# Reading a Helix-and-Strand Interface on a Pyruvate Synthase Subunit

The surface covered here has three parts: an exposed strand edge, a greasy groove between two helices, and a rim of charged and polar residues around them. It belongs to the target, pyruvate synthase subunit porC from Clostridia, and the binder is a 90-residue minibinder. Everything below, structures and binding effects alike, comes from computational prediction, with no experimental measurement behind it.

Target sequence: MVVDETLLSAVDVTAGLKKEGAIVINSSKSPAELRPLLKGYEGRVCTIDAGKISEEELGKNFPNTPMLAAIVRVSGVIGEEEFIKDMEGSFKHKFASKPQVIEGNMRALKRSLEEVQVG

Starting binder sequence: NKFDRKKFIFRLLLKLLLYLPPFDDDDAQLFIVFIDDDGTFTVIIEDKNGRIMIIYLDDDGMVVVVYEDDDGDIIRFYVDEDGNLIRIKN

Structure prediction before any mutation:
């Protein structure tokens, strides 16, 4: 349901990050809503509601594919078209007997690339 | 070749995140990724039982996976260039 904001505060997950980095968080909250919990972190704060996307596209809370898409969008290390092609191959390999899972993951992937929030 | 190395390591991270527990399990509740401009990263995942998995790029450029097993033992692996998990002995 709601990301455990107490854990974010207690772990102090930003202490070692450089101001040029990014943090990507599975959350229904916007970057602006989460930034106060990050103890003065100055880098990019990025969020994606991976639970909502996966529930709607796959029928279960499975944040893997949305988080991978957010990481690619934020990092830019590989091109998004290349990423989509690579991931389709990986889904076909991992879920070979479950075409509906492949299709749901492809929908989740493409949707997540569009819905990641950066602040 | 720095660009090629970053791309290779990031593809390895993507494969690990697709195939490793808890990614085969819908129990993951917290999922945080830190990414630095130089390609350094740390991934922190907490399952619904409160167990933590950490995946990071160490100082030697190796991808390391650390997690707590069902018995409470800390399990550490590095990932070799072929994507194999090699257990690090305590």
């Amino acid at each position: 349901m709601v990301v455990d904001e107490t854990l974010l505060s207690a772990v102090d997950v930003t202490a070692g990050l450089k101001k040029e980095g990014a943090i990507v968080i599975n959350s229904s909250k916007s970057p602006a809503e989460l930034r106060p919990l990050l103890k003065g972190y100055e880098g990019r704060v990025c969020t994606i509601d991976a639970g909502k996307i996966s529930e709607e596209e796959l029928g279960k809370n499975f944040p893997n594919t949305p988080m991978l898409a957010a990481i690619v969008r934020v990092s830019g290390v590989i091109g998004e078209e290349e990423f989509i092609k690579d991931m389709e191959g990986s889904f076909k390999h991992k879920f070979a007997s479950k075409p509906q899972v492949i299709e749901g993951n492809m929908r989740a992937l493409k949707r997540s690339l569009e819905e990641v929030q950066v602040g | 070749n720095k660009f090629d190395r970053k791309k290779f390591i990031f593809r390895l991270l993507l494969k690990l995140l697709l195939y490793l527990p808890p990614f085969d399990d819908d129990d993951a509740q917290l999922f945080i990724v830190f990414i630095d401009d130089d390609g350094t990263f740390t991934v922190i995942i907490e399952d619904k039982n409160g167990r933590i998995m950490i995946i990071y790029l160490d100082d030697d450029g190796m991808v390391v996976v650390v997690y707590e097993d069902d018995d409470g033992d800390i399990i550490r692996f590095y990932v070799d260039e072929d994507g194999n998990l090699i257990r690090i002995k305590n």

The starting binder meets this surface with its first helix and first strand. On the helix, F10 and L14 sit against target residues such as L68, I71, V72 and F83, while K7 and R11 form salt bridges with E82 and D86. L18 lies further along, among M87, S90, F91 and K94. The strand pairs with the target's edge strand: F31, V33 and I35 make backbone hydrogen bonds with N26, V24 and A22. Each candidate below changes the working design, which is the best design so far.

## The paired strands

The first candidate carries the substitution I35Q. In the starting binder, I35 sits on strand 1, bonded through its backbone to the target's A22, with its side chain against I71 and S75. Predicted binding is greatly reduced, and the working design is unchanged. The model of the Q35 complex is too uncertain to read its contacts. A likely reason is that glutamine puts a polar side chain where isoleucine had offered a nonpolar one to I71.

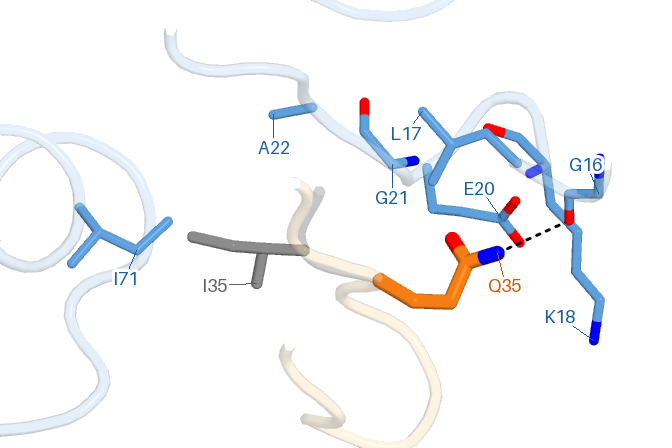
Close-up of I35Q, with the old side chain in gray, the new one in orange and target residues G16, L17, K18, E20, G21, A22 and I71 in blue. Throughout, dashed lines are the polar contacts of just the one model drawn; the text follows the consensus of the predictions, so the two can differ.

Next comes I32V, a trim of one nonpolar side chain to a slightly smaller one. I32 is on the same strand and rests on the target's I23. Predicted binding is about unchanged, so I32 stays in the working design. V32 still touches I23 and also reaches I25, which suggests that either branched, nonpolar residue can serve here.

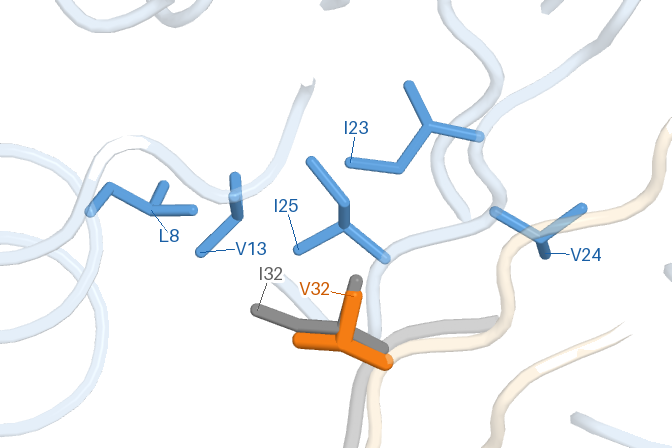
Close-up of I32V, with target residues L8, V13, I23, V24 and I25.

## Helix 1 and its strand neighbors

Two helix substitutions arrive together in the next candidate, K7V and L18Q. K7 lies against I78 and forms a salt bridge with E82; L18 nestles among M87, S90, F91 and K94, and its backbone bonds to K94. The candidate is inferior by the score, and neither change is kept. No reliable contacts can be read for V7 or Q18. Valine cannot keep the charge pairing with E82, and glutamine is a polar replacement in a largely nonpolar spot, but the pair does not show which change matters more.

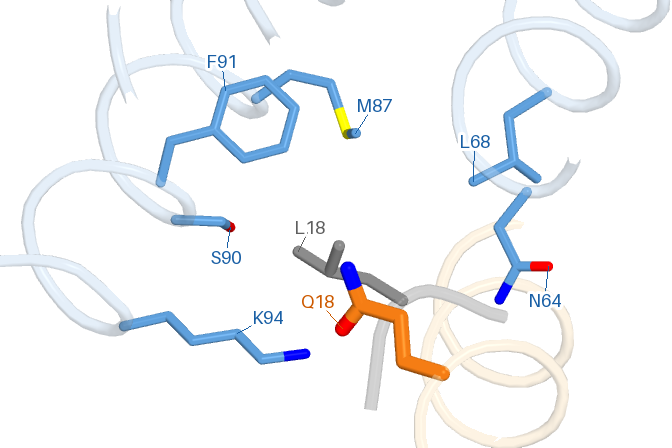
Close-up of L18Q, with target residues N64, L68, M87, S90, F91 and K94.

L18 changes again in L18A, now joined by I35T on the strand. The residues replaced are the same leucine beside M87 and F91 and the same isoleucine beside I71 and S75. Predicted affinity decreases, and the working design keeps both originals. The new pose is again too uncertain to interpret. Both new side chains are smaller, so lost nonpolar contact is a plausible cause, though its share at each position is unknown.

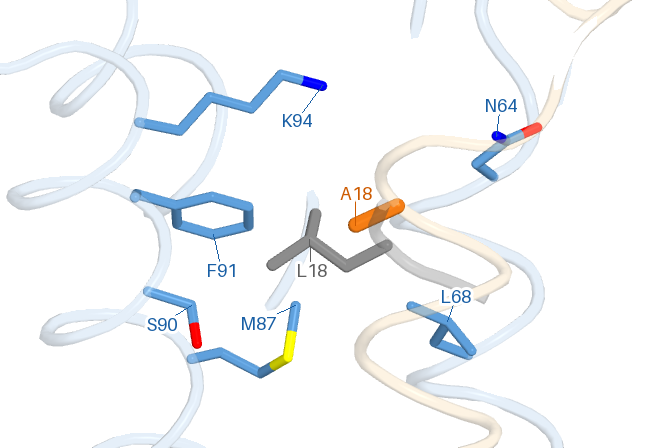
Close-up of L18A, with target residues N64, L68, M87, S90, F91 and K94.

F23W moves to the loop after helix 1, where F23 makes only slight contact with the target's N64. Predicted binding is essentially the same, and F23 remains. W23 has no lasting contact with the target. With so little touching before or after, the side chain's identity probably matters little here.

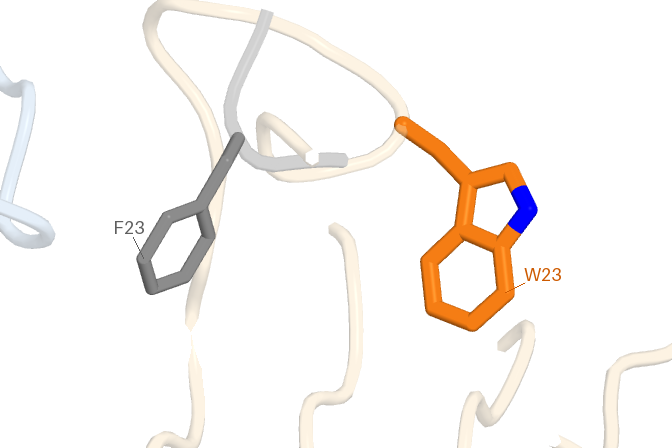
Close-up of F23W, with the old binder laid onto the new pose; no target residue is close enough to be drawn.

The substitution L30M is at the start of strand 1, where L30 rests on the target's L7. By the score this candidate is level with the working design, which does not change. M30 holds no steady contact, so the touch on L7 appears to contribute little by itself.

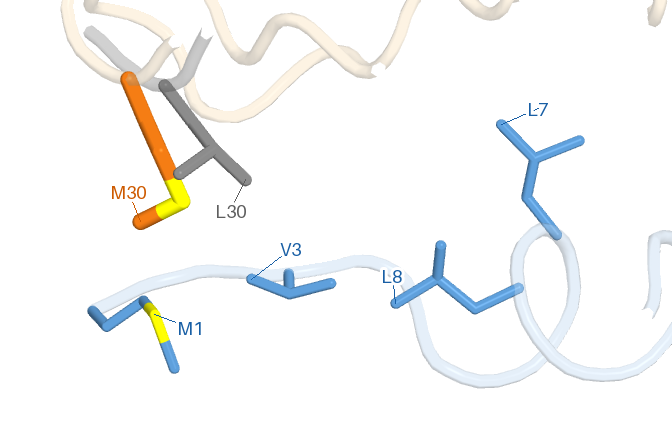
Close-up of L30M, with target residues M1, V3, L7 and L8.

The next candidate enlarges two side chains at once, with L18W on the helix and F34W on the strand. L18 has the neighbors described above; F34 lies against V13, L17 and I23. Predicted binding is reduced, and both tryptophans are dropped. Their contacts cannot be read with confidence. Tryptophan is nonpolar enough for either site, so its bulk is the likelier difficulty, at one position or both.

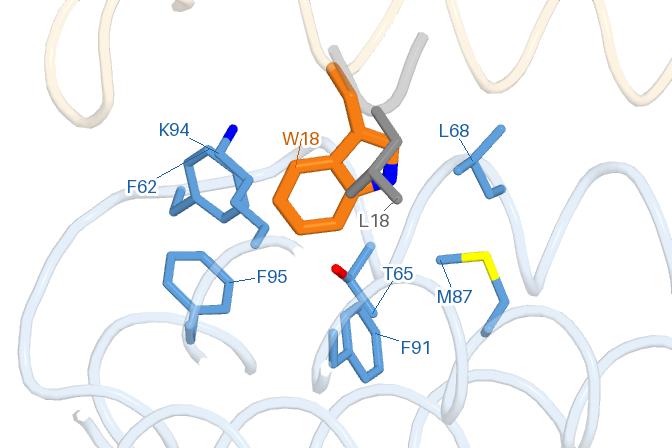
Close-up of L18W, with target residues F62, T65, L68, M87, F91, K94 and F95.

## The far end of helix 1

Y19F removes a single hydroxyl group. Y19 sits near the end of helix 1, hydrogen-bonded to the target's H93 and lying against K94. Predicted binding is improved, and F19 enters the working design. F19 now lies against both H93 and K94, without the hydrogen bond. Elsewhere, F10 gains contact with L68, I78 and F83, while L14 loses V72 and F83 and L18 loses S90. As this substitution stands alone, the gain belongs to it; a plain aromatic ring seems to suit H93 and K94 better than one carrying a polar group.

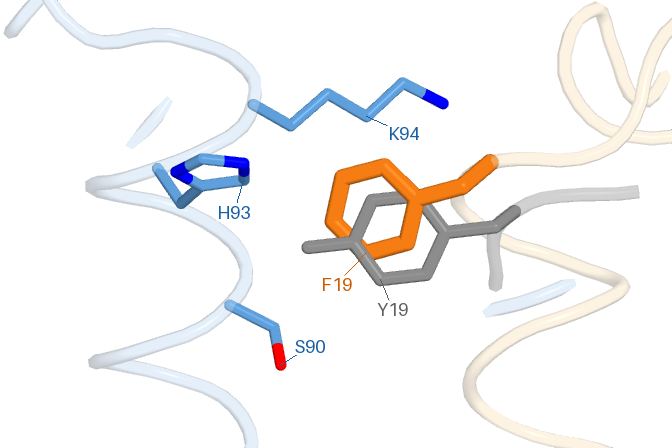
Close-up of Y19F, with target residues S90, H93 and K94.

## Strand 1, its neighbor strand and the loop before it

L30K and F41I are tested together. L30 touches L7, and F41, on the binder's second strand, lies against I71, S75 and V77. The result is far inferior by the score, so the working design keeps L30 and F41. The contacts of the new pair cannot be read reliably. One substitution brings a charge toward a nonpolar neighbor and the other removes an aromatic ring, and nothing here separates their effects.

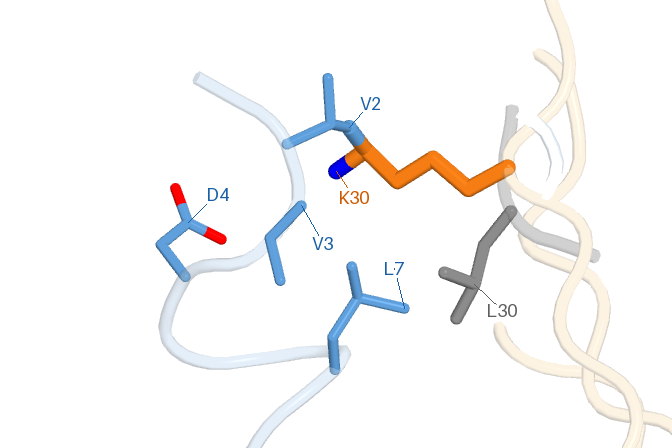
Close-up of L30K, with target residues V2, V3, D4 and L7.

The next pair is A28G, in the loop before strand 1, and F31D, on the strand itself. A28 only grazes P63, whereas F31 lies against N64 and M67 and makes backbone hydrogen bonds with N26. Predicted affinity falls steeply, and neither change is carried forward. D31 keeps the backbone bonds to N26 but loses the side-chain contacts. G28 and L30 gain backbone bonds to N64, while L17 and F23 lose theirs. A negative charge in place of a phenyl ring beside M67 is a probable part of the cost, although A28G cannot be excluded.

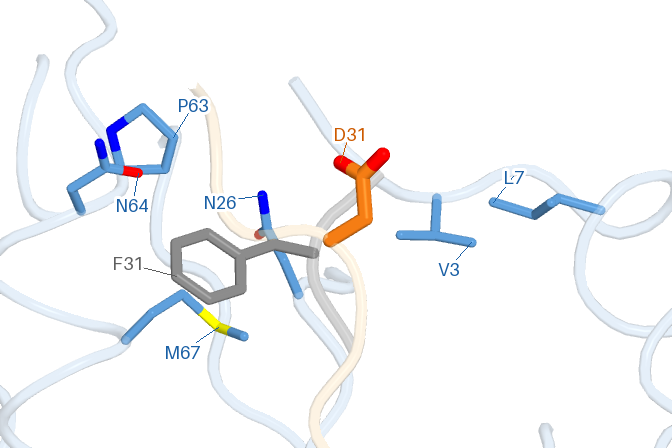
Close-up of F31D, with target residues V3, L7, N26, P63, N64 and M67.

## The helix face and the loop

L14Q is paired with A28I. L14, in the middle of helix 1, now contacts L68 and M87, and A28 still barely meets P63. This candidate is superior by the score, and Q14 and I28 both join the working design. Q14 keeps contact with L68 and M87. I28 settles against P63, and its backbone bonds to N61. The larger nonpolar side chain at 28 may help by covering P63, but the two changes were never tested apart.

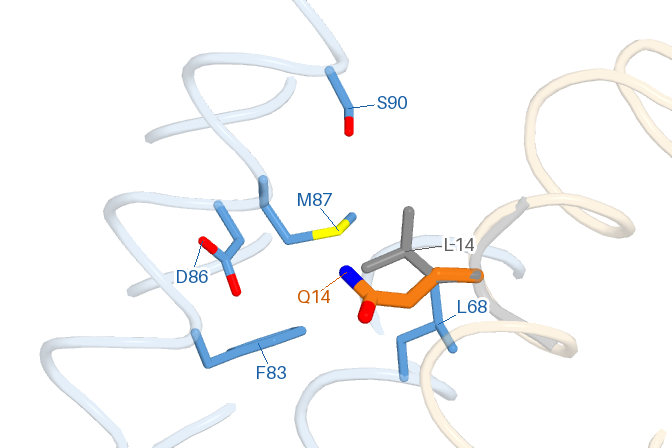
Close-up of L14Q, with target residues L68, F83, D86, M87 and S90.

The loop changes again with D26A, alongside I45M on the second strand. D26 lightly touches N61, and I45 has no steady contact with the target. Predicted binding is improved once more, so A26 and M45 are carried forward. A26 has no lasting contact and M45 only brushes N64. Around them, L18 gains F62, F19 gains S90 and D27 forms a hydrogen bond to N61, while L17 loses its contact with N64. These shifts are modest, and the contacts do not clearly explain the gain or divide it between the two substitutions.

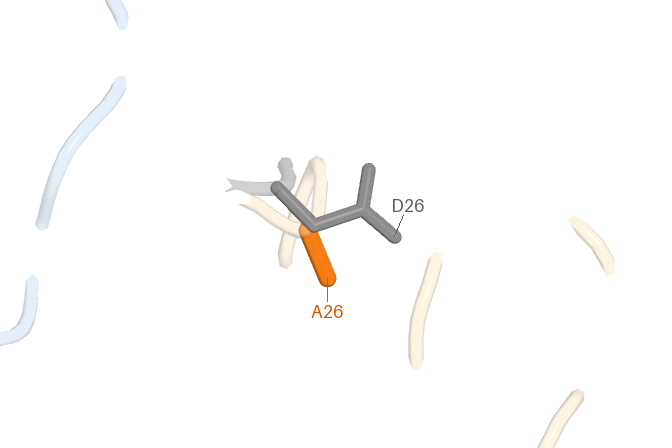
Close-up of D26A; no target residue is close enough to be drawn.

D27E lengthens the acidic side chain that bonds to N61, and I44L changes a second-strand residue that has no steady target contact. Predicted binding is about unchanged, and the working design stays as it is. E27 loses the hydrogen bond, I28 loses its backbone bond to N61, and L44 remains without contact. The score hardly moves despite these losses, so the N61 bonds may add little, unless I44L offsets them.

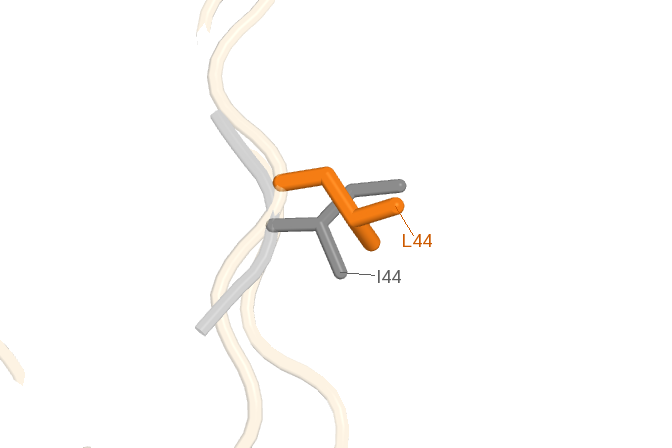
Close-up of I44L; no target residue is close enough to be drawn.

## The charged rim

K7L and R11Q together remove two positive charges from helix 1. K7 pairs with E82 and lies against I78; R11 forms salt bridges with E82 and D86. Predicted binding is reduced, and K7 and R11 are retained. L7 only grazes V77, and Q11 finds no steady partner. The likeliest reason is the loss of positive charge facing two acidic residues, though the pair does not say how much each contributes.

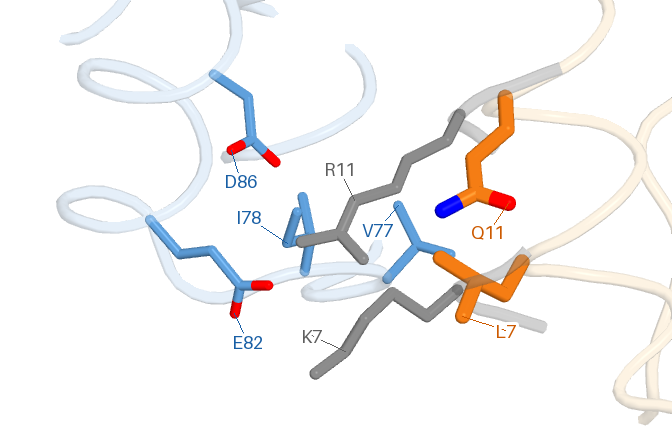
Close-up of K7L and R11Q, with target residues V77, I78, E82 and D86.

## Back to the strand and helix core

F31M comes with I52L, a third-strand change away from the target. F31 now lies against P63, N64 and M67, with its backbone bonded to N26. The score shows no real difference, and F31 and I52 stay. M31 preserves every one of those contacts, so a long nonpolar side chain appears to stand in for the ring.

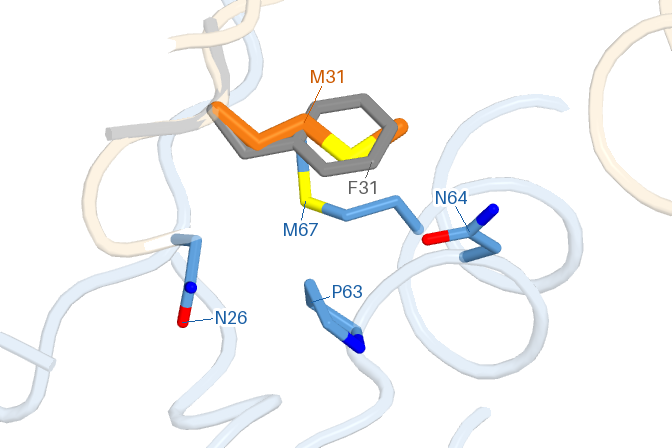
Close-up of F31M, with target residues N26, P63, N64 and M67.

F31V is then tried with L30N. Here L30 just touches V3, and F31 has the contacts just described. Predicted affinity decreases sharply, leaving the working design as before. V31 keeps M67 and the backbone bonds to N26 but loses P63 and N64; N30 makes only light contacts. The salt bridge from D25 to K60 and the D27 bond to N61 also disappear. Valine's shorter reach may explain part of the loss, with L30N a possible contributor.

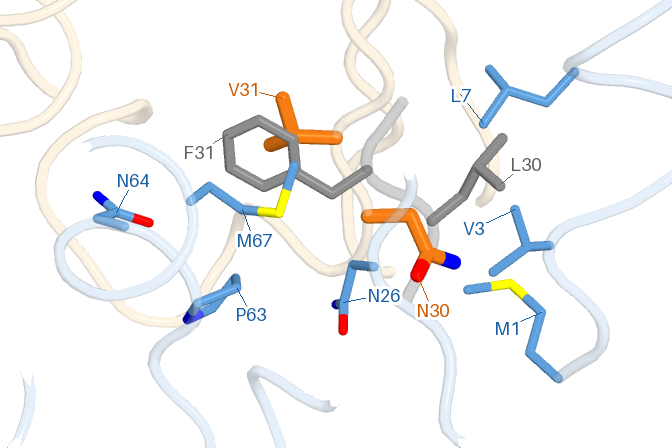
Close-up of F31V and L30N, with target residues M1, V3, L7, N26, P63, N64 and M67.

K6M and L17Y both fall on helix 1. K6 barely touches V77, while L17 lies against L68 and its backbone bonds to N64. The candidate is far inferior by the score, and both originals remain. M6 touches V77 as lightly as K6 did. Y17 contacts N64 but loses L68 and the backbone bond; Q14 also leaves L68, and F19 leaves K94. The larger, partly polar tyrosine probably fits poorly beside L68, though K6M was not tested alone.

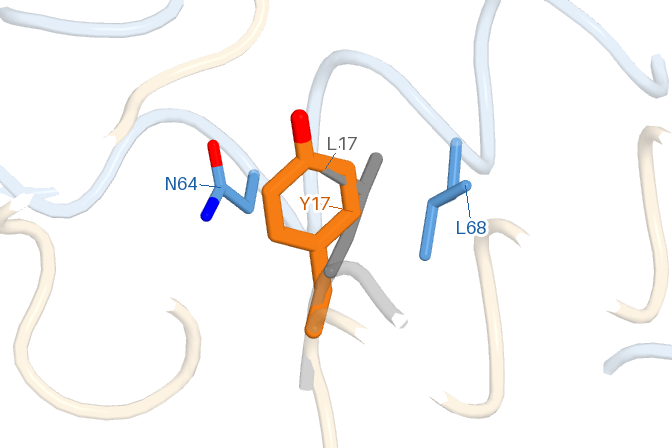
Close-up of L17Y, with target residues N64 and L68.

The best design overall is the one carrying L14Q, Y19F, D26A, A28I and I45M, and its predicted binding is far better than that of the starting binder.

Final binder sequence: NKFDRKKFIFRLLQKLLLFLPPFDDADIQLFIVFIDDDGTFTVIMEDKNGRIMIIYLDDDGMVVVVYEDDDGDIIRFYVDEDGNLIRIKN

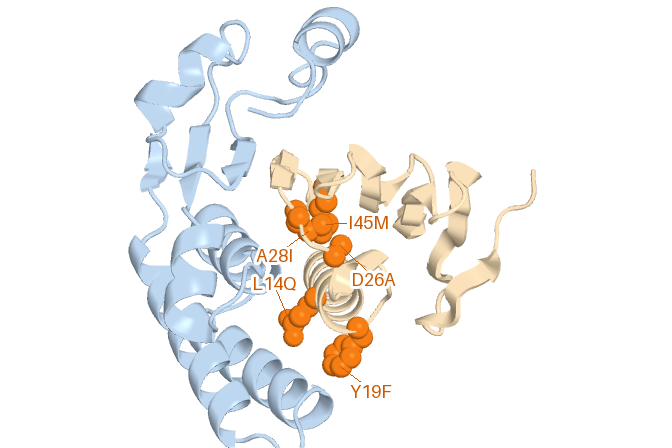
The whole final complex, with the target in pale blue, the binder in pale orange and the side chains that differ from the start as orange spheres.

## What this target wants from a binder

The predictions favor a nonpolar strand paired with the target's A22, V24 and N26. Position 35 is best kept as isoleucine: glutamine alone is costly, and threonine fails in company. Position 31 calls for a long nonpolar side chain, since phenylalanine and methionine score alike, while aspartate and valine appear only in losing pairs. Position 32 accepts isoleucine or valine.

On the helix, leucine is favored at 17 and 18, beside L68 and M87. Polar, small and very bulky replacements at 18 all accompany losses, as does tyrosine at 17, but always with a second change. Phenylalanine at 19 has the clearest support, because it was tested alone. Glutamine is tolerated at 14 within a winning pair.

Lysine at 7 and arginine at 11 suit acidic E82 and D86, and removing both charges is unfavorable. In the loop, isoleucine at 28 and alanine at 26 belong to improved pairs, so their separate value is open. Position 23 seems permissive, and position 30 accepts methionine, while lysine and asparagine there appear only in poor pairs. The main things to avoid, as far as these predictions go, are polar or charged side chains against the nonpolar groove and the loss of positive charge at its acidic rim.